Client: My target is a GIY-YIG nuclease family protein from Pacificispira spongiicola. How does my starting minibinder sit on it?

Target: MATMEDVQNIANEYAVRYGNMNMHWSDPWDIQCNFDQTWPNNGRPGCYAIFDHDLELIYIGKTNNLGKRLGDYFKVDPTDPTRKRGVPKIPEAWGAEPNFVLTVALDNAYEAPSLEEYLIEKFQPLGNTIGIKT

Starting binder: LSKKLSDKEVEEALRKKAEELAKEIREESANASSLQIIMNAFVKAADELVKLKREIEAVNGPSEEIYKHLKSAAGLLFKVYKEEQRKWKERNN

Predicted complex (target, then binder):
């Protein structure tokens, strides 16, 4: 089971490999209790890691804008009295309900695809591999 | 660990560690100035629980039973996290 620390350590090792790539990590982020807060690293390109309630890693992705991507996934319905953030349309692709996110902002958007691929290869998250038939 | 643990010993080790870590979460949360402090305490505790699971796997080998015991123990930590979050919201209401 991959931890948040494992994801950070592996990404930082990758950054060293490319000659000191800058990694701007967020704090761990509870999706539900922060529904009124700006997403961590909002407006920045980078990668994100999605975890379930047991802190099991379920998905790794990349984006040109971390806050926009996460806000699109986890919209607040203004008519919902609980103000609960939603779950993405494809919850079966992730195989688990998301609860926490970790973001890393990068200086350049073109750095995100290679970091994402490296992390997916190392961790094989369920949400990145569920669609593979064997 | 120099010899394999029984399934009962694995369950007990993970559960007792989770109970110890739950106490640490409560202690760090008692005077927390923010929900982020409580979240960080939970993440730290979960990381330590996985570290113990890896120590067991280094001796026993990985198994579905060890994984199930880890998930049960992690569930205890999540319950404590949610309770401390609820308490924080009540005192900062």
């Amino acid at each position: 089971m991959a931890t948040m620390e494992d994801v950070q350590n592996i990404a930082n090792e990758y950054a060293v490999r490319y000659g000191n790539m800058n990694m701007h990590w967020s704090d761990p982020w509870d999706i539900q209790c922060n529904f009124d807060q700006t997403w961590p690293n909002n407006g920045r390109p980078g990668c994100y890691a999605i975890f379930d309630h047991d802190l099991e890693l379920i998905y790794i992705g990349k984006t040109n804008n971390l806050g926009k991507r996460l806000g699109d996934y986890f919209k607040v319905d203004p008519t919902d009295p609980t103000r609960k953030r939603g779950v993405p349309k494809i919850p079966e692709a992730w195989g688990a309900e998301p609860n926490f996110v970790l973001t890393v902002a990068l200086d350049n958007a073109y750095e995100a695809p290679s970091l994402e691929e490296y992390l997916i290869e190392k961790f094989q998250p369920l949400g990145n591999t569920i669609g593979i038939k064997t | 660990l120099s010899k394999k643990l029984s399934d009962k010993e694995v369950e007990e080790a993970l559960r007792k560690k989770a109970e110890e870590l739950a106490k640490e979460i409560r202690e760090e949360s008692a005077n927390a100035s923010s929900l982020q402090i409580i979240m960080n305490a939970f993440v730290k505790a979960a990381d330590e629980l996985v570290k113990l699971k890896r120590e067991i796997e280094a001796v026993n080998g990985p198994s579905e039973e060890i994984y199930k015991h880890l998930k049960s123990a992690a569930g205890l930590l999540f319950k404590v996290y949610k309770e401390e979050q609820r308490k924080w919201k009540e005192r900062n209401n």

Consultant: The structures and outcomes here are all computed, with nothing measured in a lab. The binder uses its second and third helices. Its M39, F42, V43, F78 and Y81 cover a hydrophobic patch around target P28, L55 and F100. Nearby, binder R54 pairs with target D6, binder K71 with target D52, D54 and E56, and binder Y81 and Q85 hydrogen-bond to target D30. Each step is judged against the running best.

Client: What happens with D to Q at binder position 47, L to E at 70 and K to E at 71?

Consultant: Predicted binding is weaker. Q47 gains backbone hydrogen bonds to target M4 and E5, but E70 loses the packing on target M1, and E71 trades salt bridges for a like charge beside target D54. That repulsion probably contributes. The start remains the running best.

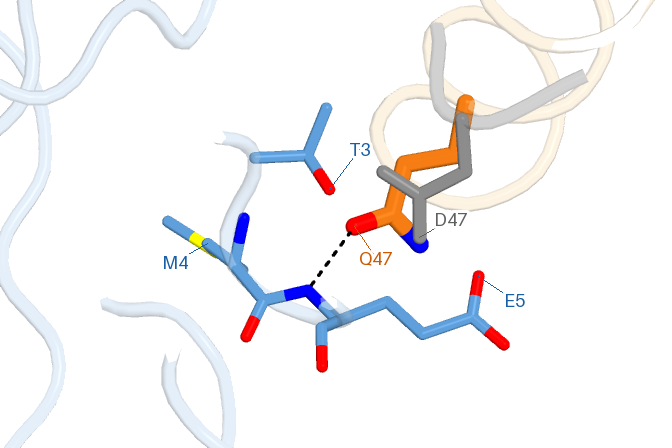
D to Q at position 47 beside target T3, M4 and E5, with the old side chain gray, the new one orange and target residues blue. Only one of the repeated predictions is pictured each time, with dashes for its possible hydrogen bonds; the discussion ignores those that don't recur across predictions.

Client: And L to S at position 35, Q to G at 36 and Y to F at 67?

Consultant: Computed binding goes down sharply. S35 hardly reaches target C33, G36 gives up target D27 and P28, and F67 lacks the hydroxyl that bonded to target E56. These losses cannot be weighed separately.

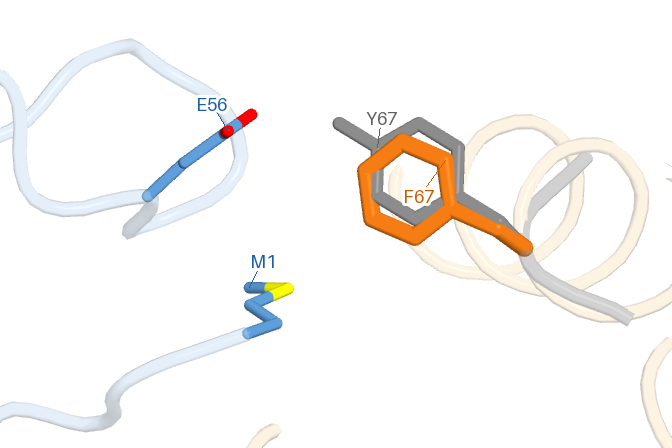
Y to F at position 67, near target M1 and E56.

Client: What about F to Y at position 42, D to E at 47 and R to G at 54?

Consultant: This comes out far behind in the prediction. Y42 and E47 add hydrogen bonds to the target backbone, but G54 loses the salt bridge to target D6 and the bond to target M1. Removing arginine is the likeliest cost, especially as glycine tends to loosen helices.

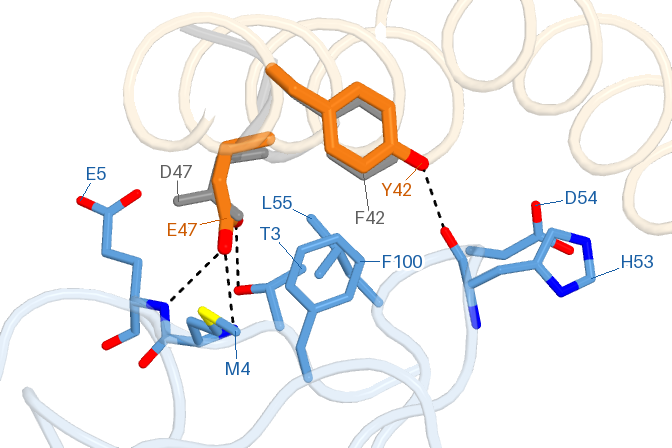
D to E at position 47 and F to Y at 42, with target E5, H53, L55 and F100.

Client: F to L at position 42, L to A at 70 and K to E at 82?

Consultant: The design is predicted to bind far worse, with no reliable placement. Smaller side chains may cover target L55, F100 and M1 poorly, and E82 could repel target D30.

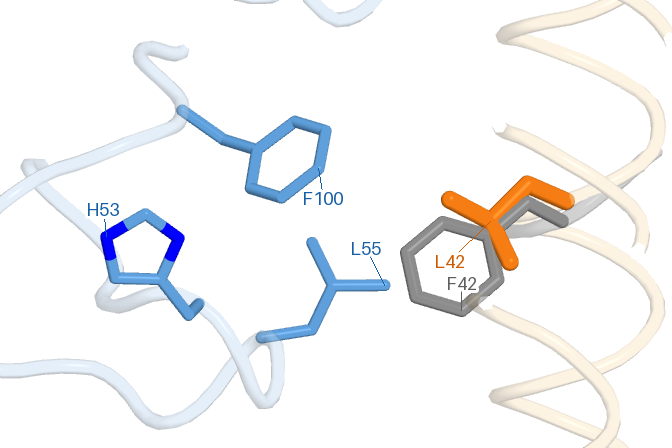
F to L at position 42, with target H53, L55 and F100.

Client: What does F to Y at position 78 do alone?

Consultant: Predicted affinity decreases greatly. F78 rests against target H53 and F100, and with tyrosine the docking becomes uncertain. Perhaps there is no room for a hydroxyl on that rigid ring.

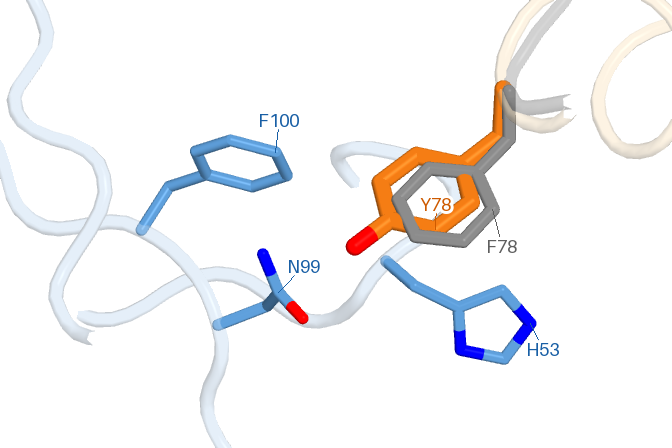
F to Y at position 78, overlaid on the earlier pose beside target H53, N99 and F100.

Client: How about F to Y at position 42 with A to K at 46?

Consultant: Predicted binding is stronger, and this becomes the running best. Y42 keeps its packing on target L55 and F100 and bonds to the backbone of target H53. K46 lies along target L55, which alanine scarcely reached, and bonds to the backbone of target D54. These additions seem to outweigh a lost salt bridge between binder K71 and target D52, though neither replacement can be credited alone.

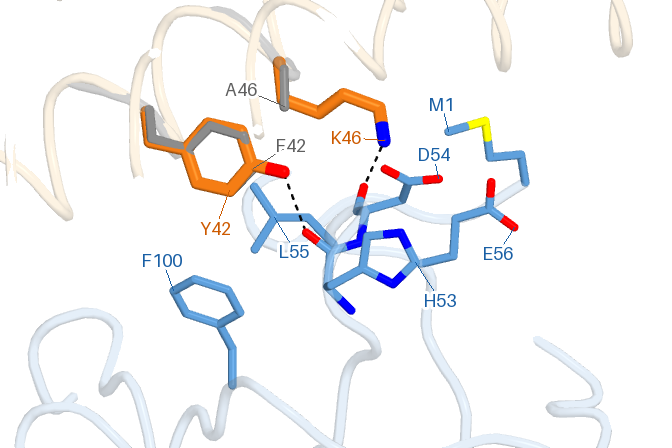
F to Y at position 42 and A to K at 46, with target H53, D54, L55 and F100.

Client: And D to E at position 47 by itself?

Consultant: Computed binding goes up, so E47 is carried forward with Y42 and K46. Both acids sit near the like charge of target E5, but glutamate also packs against that residue and bonds to its backbone. The extra methylene probably supplies the reach.

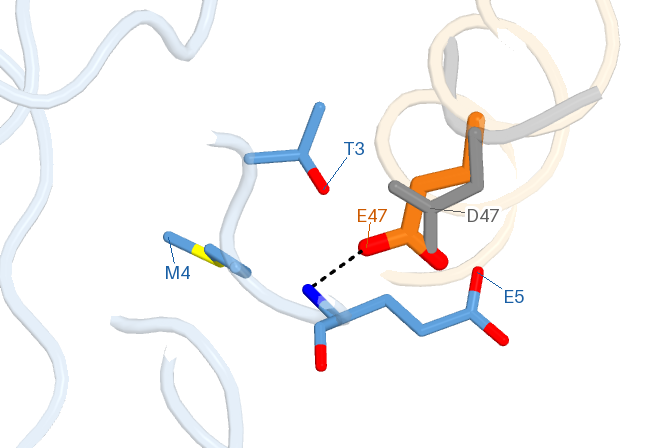
D to E at position 47, beside target T3, M4 and E5.

Client: What about K to P at position 46, E to A at 47 and A to G at 74?

Consultant: Predicted binding is much weaker. The binder docks differently, without the backbone bonds to target D54 and E5. Proline and glycine may also destabilize the contacting helices.

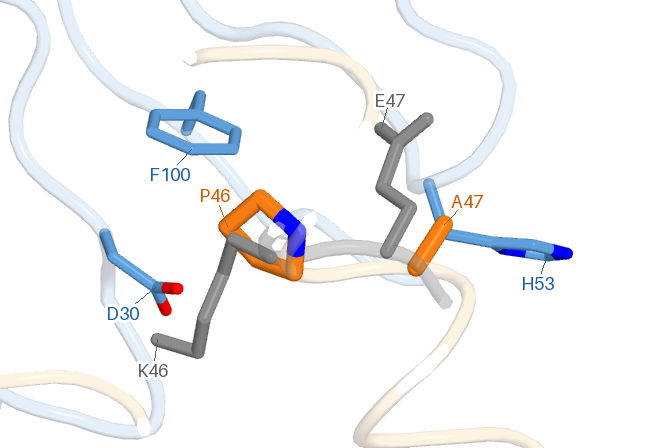
K to P at position 46 and E to A at 47 near target D30, H53 and F100, with the old binder overlaid on the new pose.

Client: K to R at position 46 and F to M at 78?

Consultant: That step comes out behind in the prediction. The pose shifts, with R46 reaching target D30 and N99, and position 78 moving from target H53 to C33. Binder Y42 loses target H53 and L55, which the new contacts apparently fail to offset.

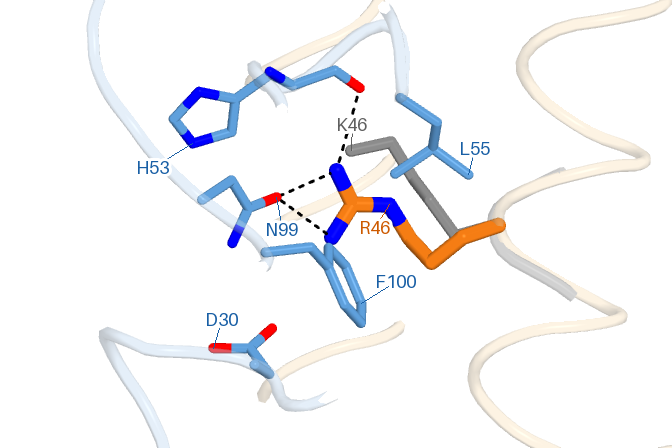
K to R at position 46 near target D30, H53 and N99, with the old binder overlaid on the new pose.

Client: How do K to M at position 46, E to D at 47 and F to Y at 78 fare?

Consultant: Predicted affinity decreases steeply, and no dependable pose emerges. D47 and Y78 are each disfavored in single comparisons, and methionine cannot donate lysine's hydrogen bond to target D54.

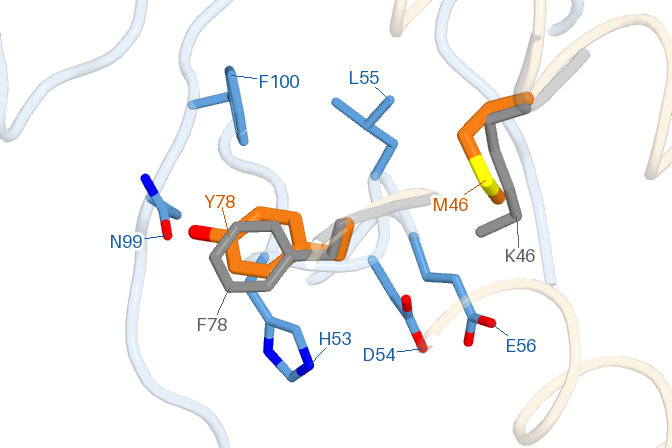
F to Y at position 78 and K to M at 46, overlaid on the earlier pose near target H53, D54 and F100.

Client: And K to R at position 46, E to D at 47 and K to I at 51?

Consultant: It is predicted to bind much worse. The placement is too uncertain for contacts to explain why, though disturbing the backbone bonds of binder K46 and E47 is plausible.

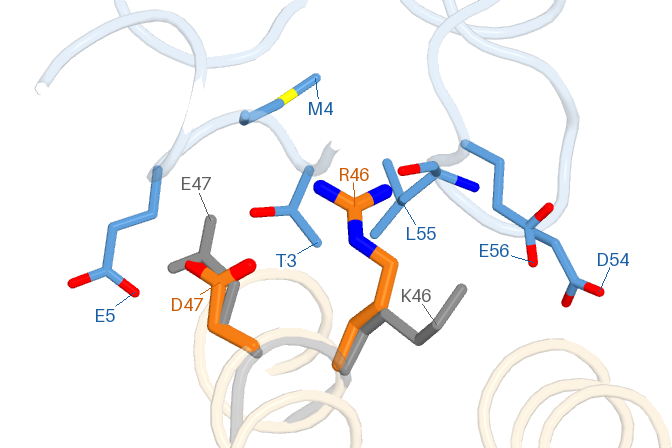
K to R at position 46 and E to D at 47, overlaid on the earlier pose near target E5, D54 and L55.

Client: What of L to Y at position 35, V to I at 43 and E to Y at 47?

Consultant: Computed binding goes far down. Y35 packs against target C33 and N34, and Y47 against target T3, M4 and L55, but I43 loses target M4. Hydrogen bonds to target E56 and D30 also disappear, so the added bulk may unsettle the fit.

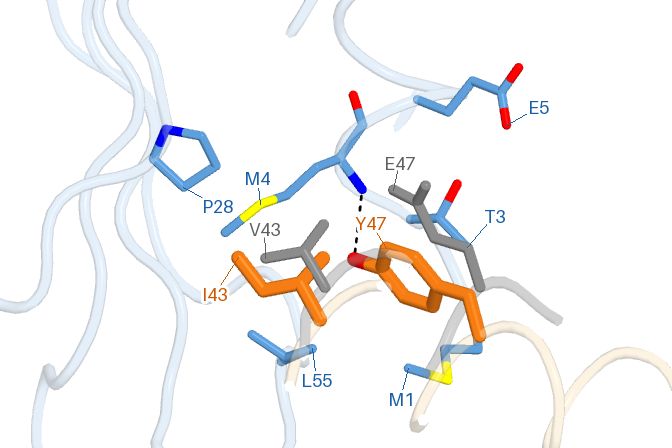
E to Y at position 47 and V to I at 43, with target T3, M4, P28 and L55.

Client: R to K at position 54, A to P at 74 and Q to R at 85?

Consultant: This lands far behind in the prediction. The binder sits differently, with K54 off target D6 and R85 pairing with target D27 where glutamine bonded to D30. Proline may distort the third helix.

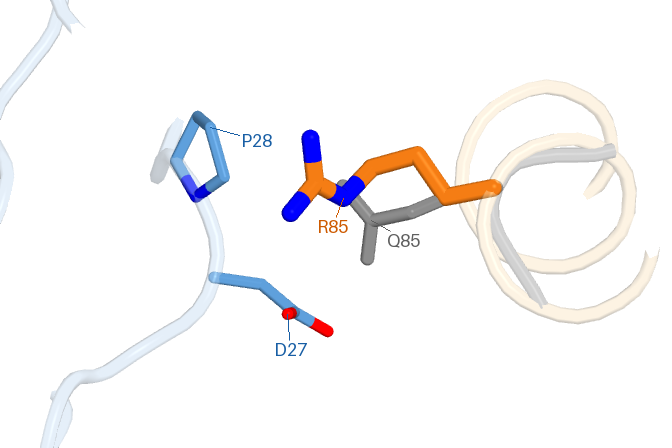
Q to R at position 85 near target D27 and P28, with the old binder overlaid on the new pose.

Client: What follows from Q to S at position 36, Y to M at 42 and Q to L at 85?

Consultant: Predicted binding is far weaker. S36 bonds to target D27 in place of the P28 backbone, M42 loses nearly all the ring's contacts, and L85 keeps target C33 but cannot hydrogen-bond to D30. Any of these could contribute.

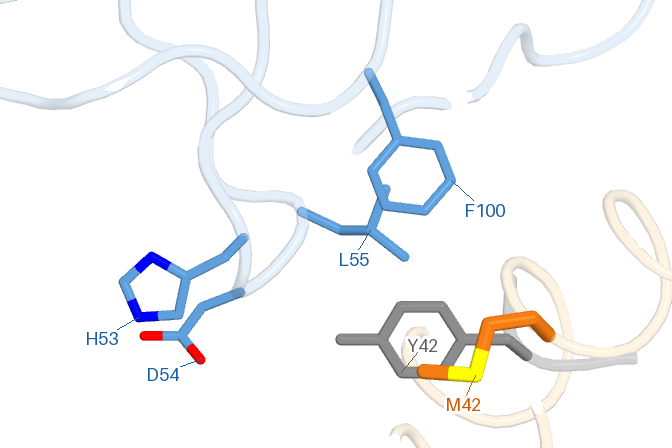
Y to M at position 42, with target H53, L55 and F100.

Client: And Q to N at position 36 alone?

Consultant: Predicted affinity decreases sharply. N36 still lies against target D27 and now hydrogen-bonds to it, but loses the backbone of target P28. This suggests that glutamine's length matters, and that a neighboring hydrogen bond is no substitute.

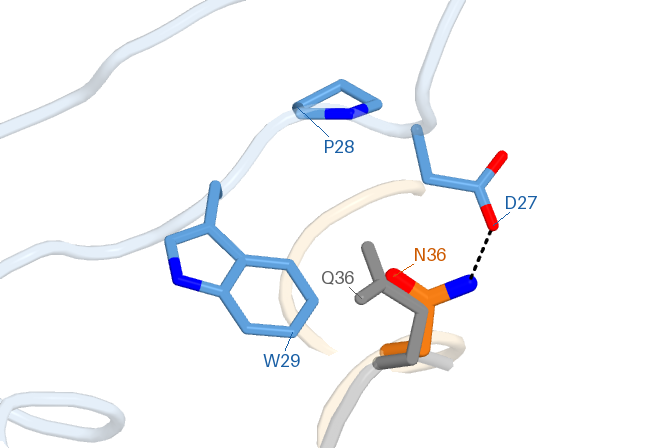
Q to N at position 36, beside target D27, P28 and W29.

Client: How about M to R at position 39 and N to I at 40?

Consultant: The pair is predicted to bind far worse. In a changed pose, R39 keeps target W29 but loses D30, and I40 makes no lasting contact. A long, charged side chain may suit this partly nonpolar spot poorly.

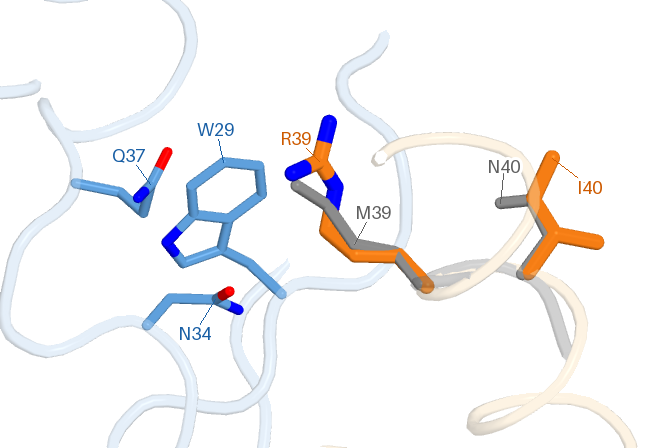
M to R at position 39 and N to I at 40 near target W29, N34 and Q37, with the old binder overlaid on the new pose.

Client: M to S at position 39 and K to V at 51?

Consultant: Computed binding is about unchanged, so the running best stands. S39 gives up packing on target W29 and D30, and V51 has no steady partner. Binder E47 gains contact with target T3 and M4, which may compensate.

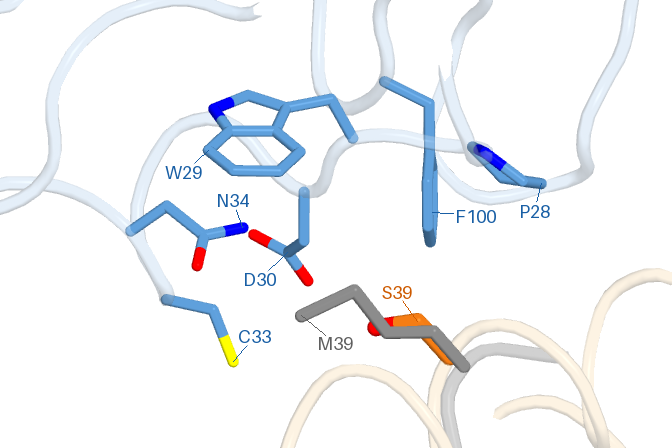
M to S at position 39, with target P28, W29, D30 and F100.

Client: What about M to I at position 39, Y to H at 42 and F to R at 78?

Consultant: This comes out ahead in the prediction and becomes the running best. I39 nestles against target P28, D30 and C33. H42 loses tyrosine's backbone bond but still covers target L55 and F100. R78 keeps the packing on target H53 and adds a salt bridge to target D54, while binder K51 pairs with target E5. Better charge matching may help, but no replacement is isolated.

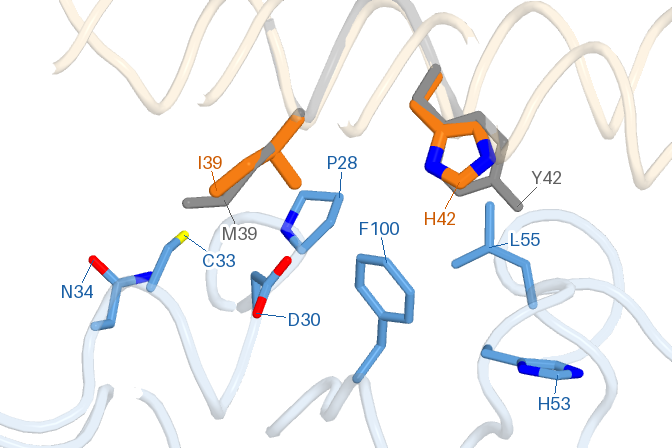
M to I at position 39 and Y to H at 42, with target P28, D30, C33, L55 and F100.

Client: And K to G at position 71?

Consultant: Predicted affinity stays roughly level, and K71 is retained. Glycine loses the salt bridges to target D54 and E56, while binder A74 settles against target D54. Those bridges appear dispensable here, perhaps because binder R78 also pairs with target D54.

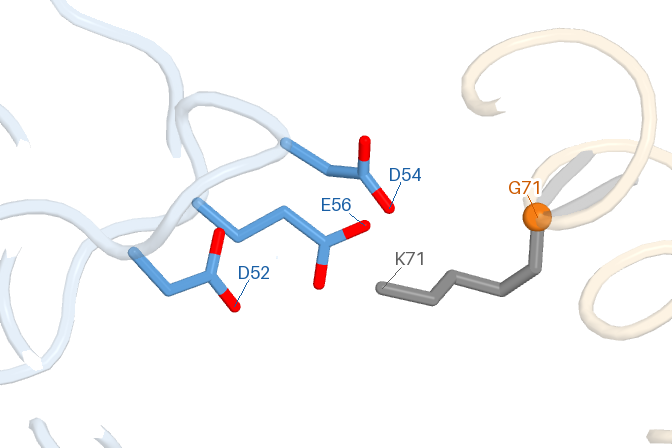
K to G at position 71, near target D52, D54 and E56.

Client: Which design is best overall?

Consultant: The one carrying I39, H42, K46, E47 and R78, which is predicted to bind far better than the start, with a confidently modelled interface.

Final binder: LSKKLSDKEVEEALRKKAEELAKEIREESANASSLQIIINAHVKAKEELVKLKREIEAVNGPSEEIYKHLKSAAGLLRKVYKEEQRKWKERNN

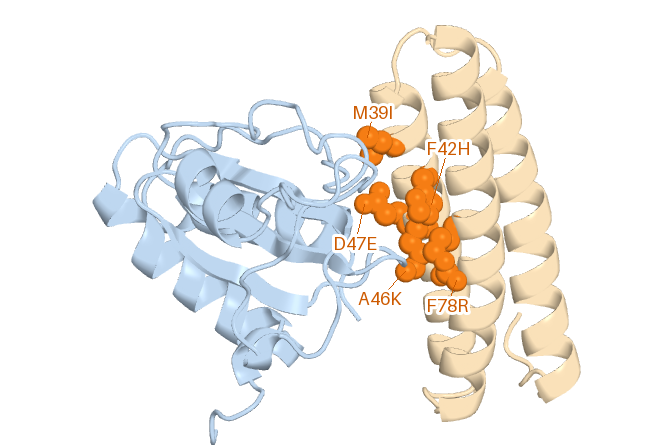
The whole final complex, with the target pale blue, the binder pale orange and side chains that differ from the start as orange spheres.

Client: So what does this target want from a binder?

Consultant: The predictions favor covering target P28, L55 and F100 with a ring at binder position 42, supported by V43, Y81 and I39, though position 39 has some latitude. They also favor side chains long enough to hydrogen-bond to the target backbone: Q36 and E47, each backed by a single replacement, and probably K46. The target's acidic residues appear to suit positive charges at binder positions 46, 54 and 78, and hydrogen-bond donors at 67, 81 and 85, while K71 seems optional in the final design.

The predictions disfavor shortening the side chain at 36 or 47 and putting tyrosine at 78. Less certainly, since these come in combinations, they argue against an acid at 71, arginine at 39 or 46, losing R54 or the ring at 42, and proline in either contacting helix.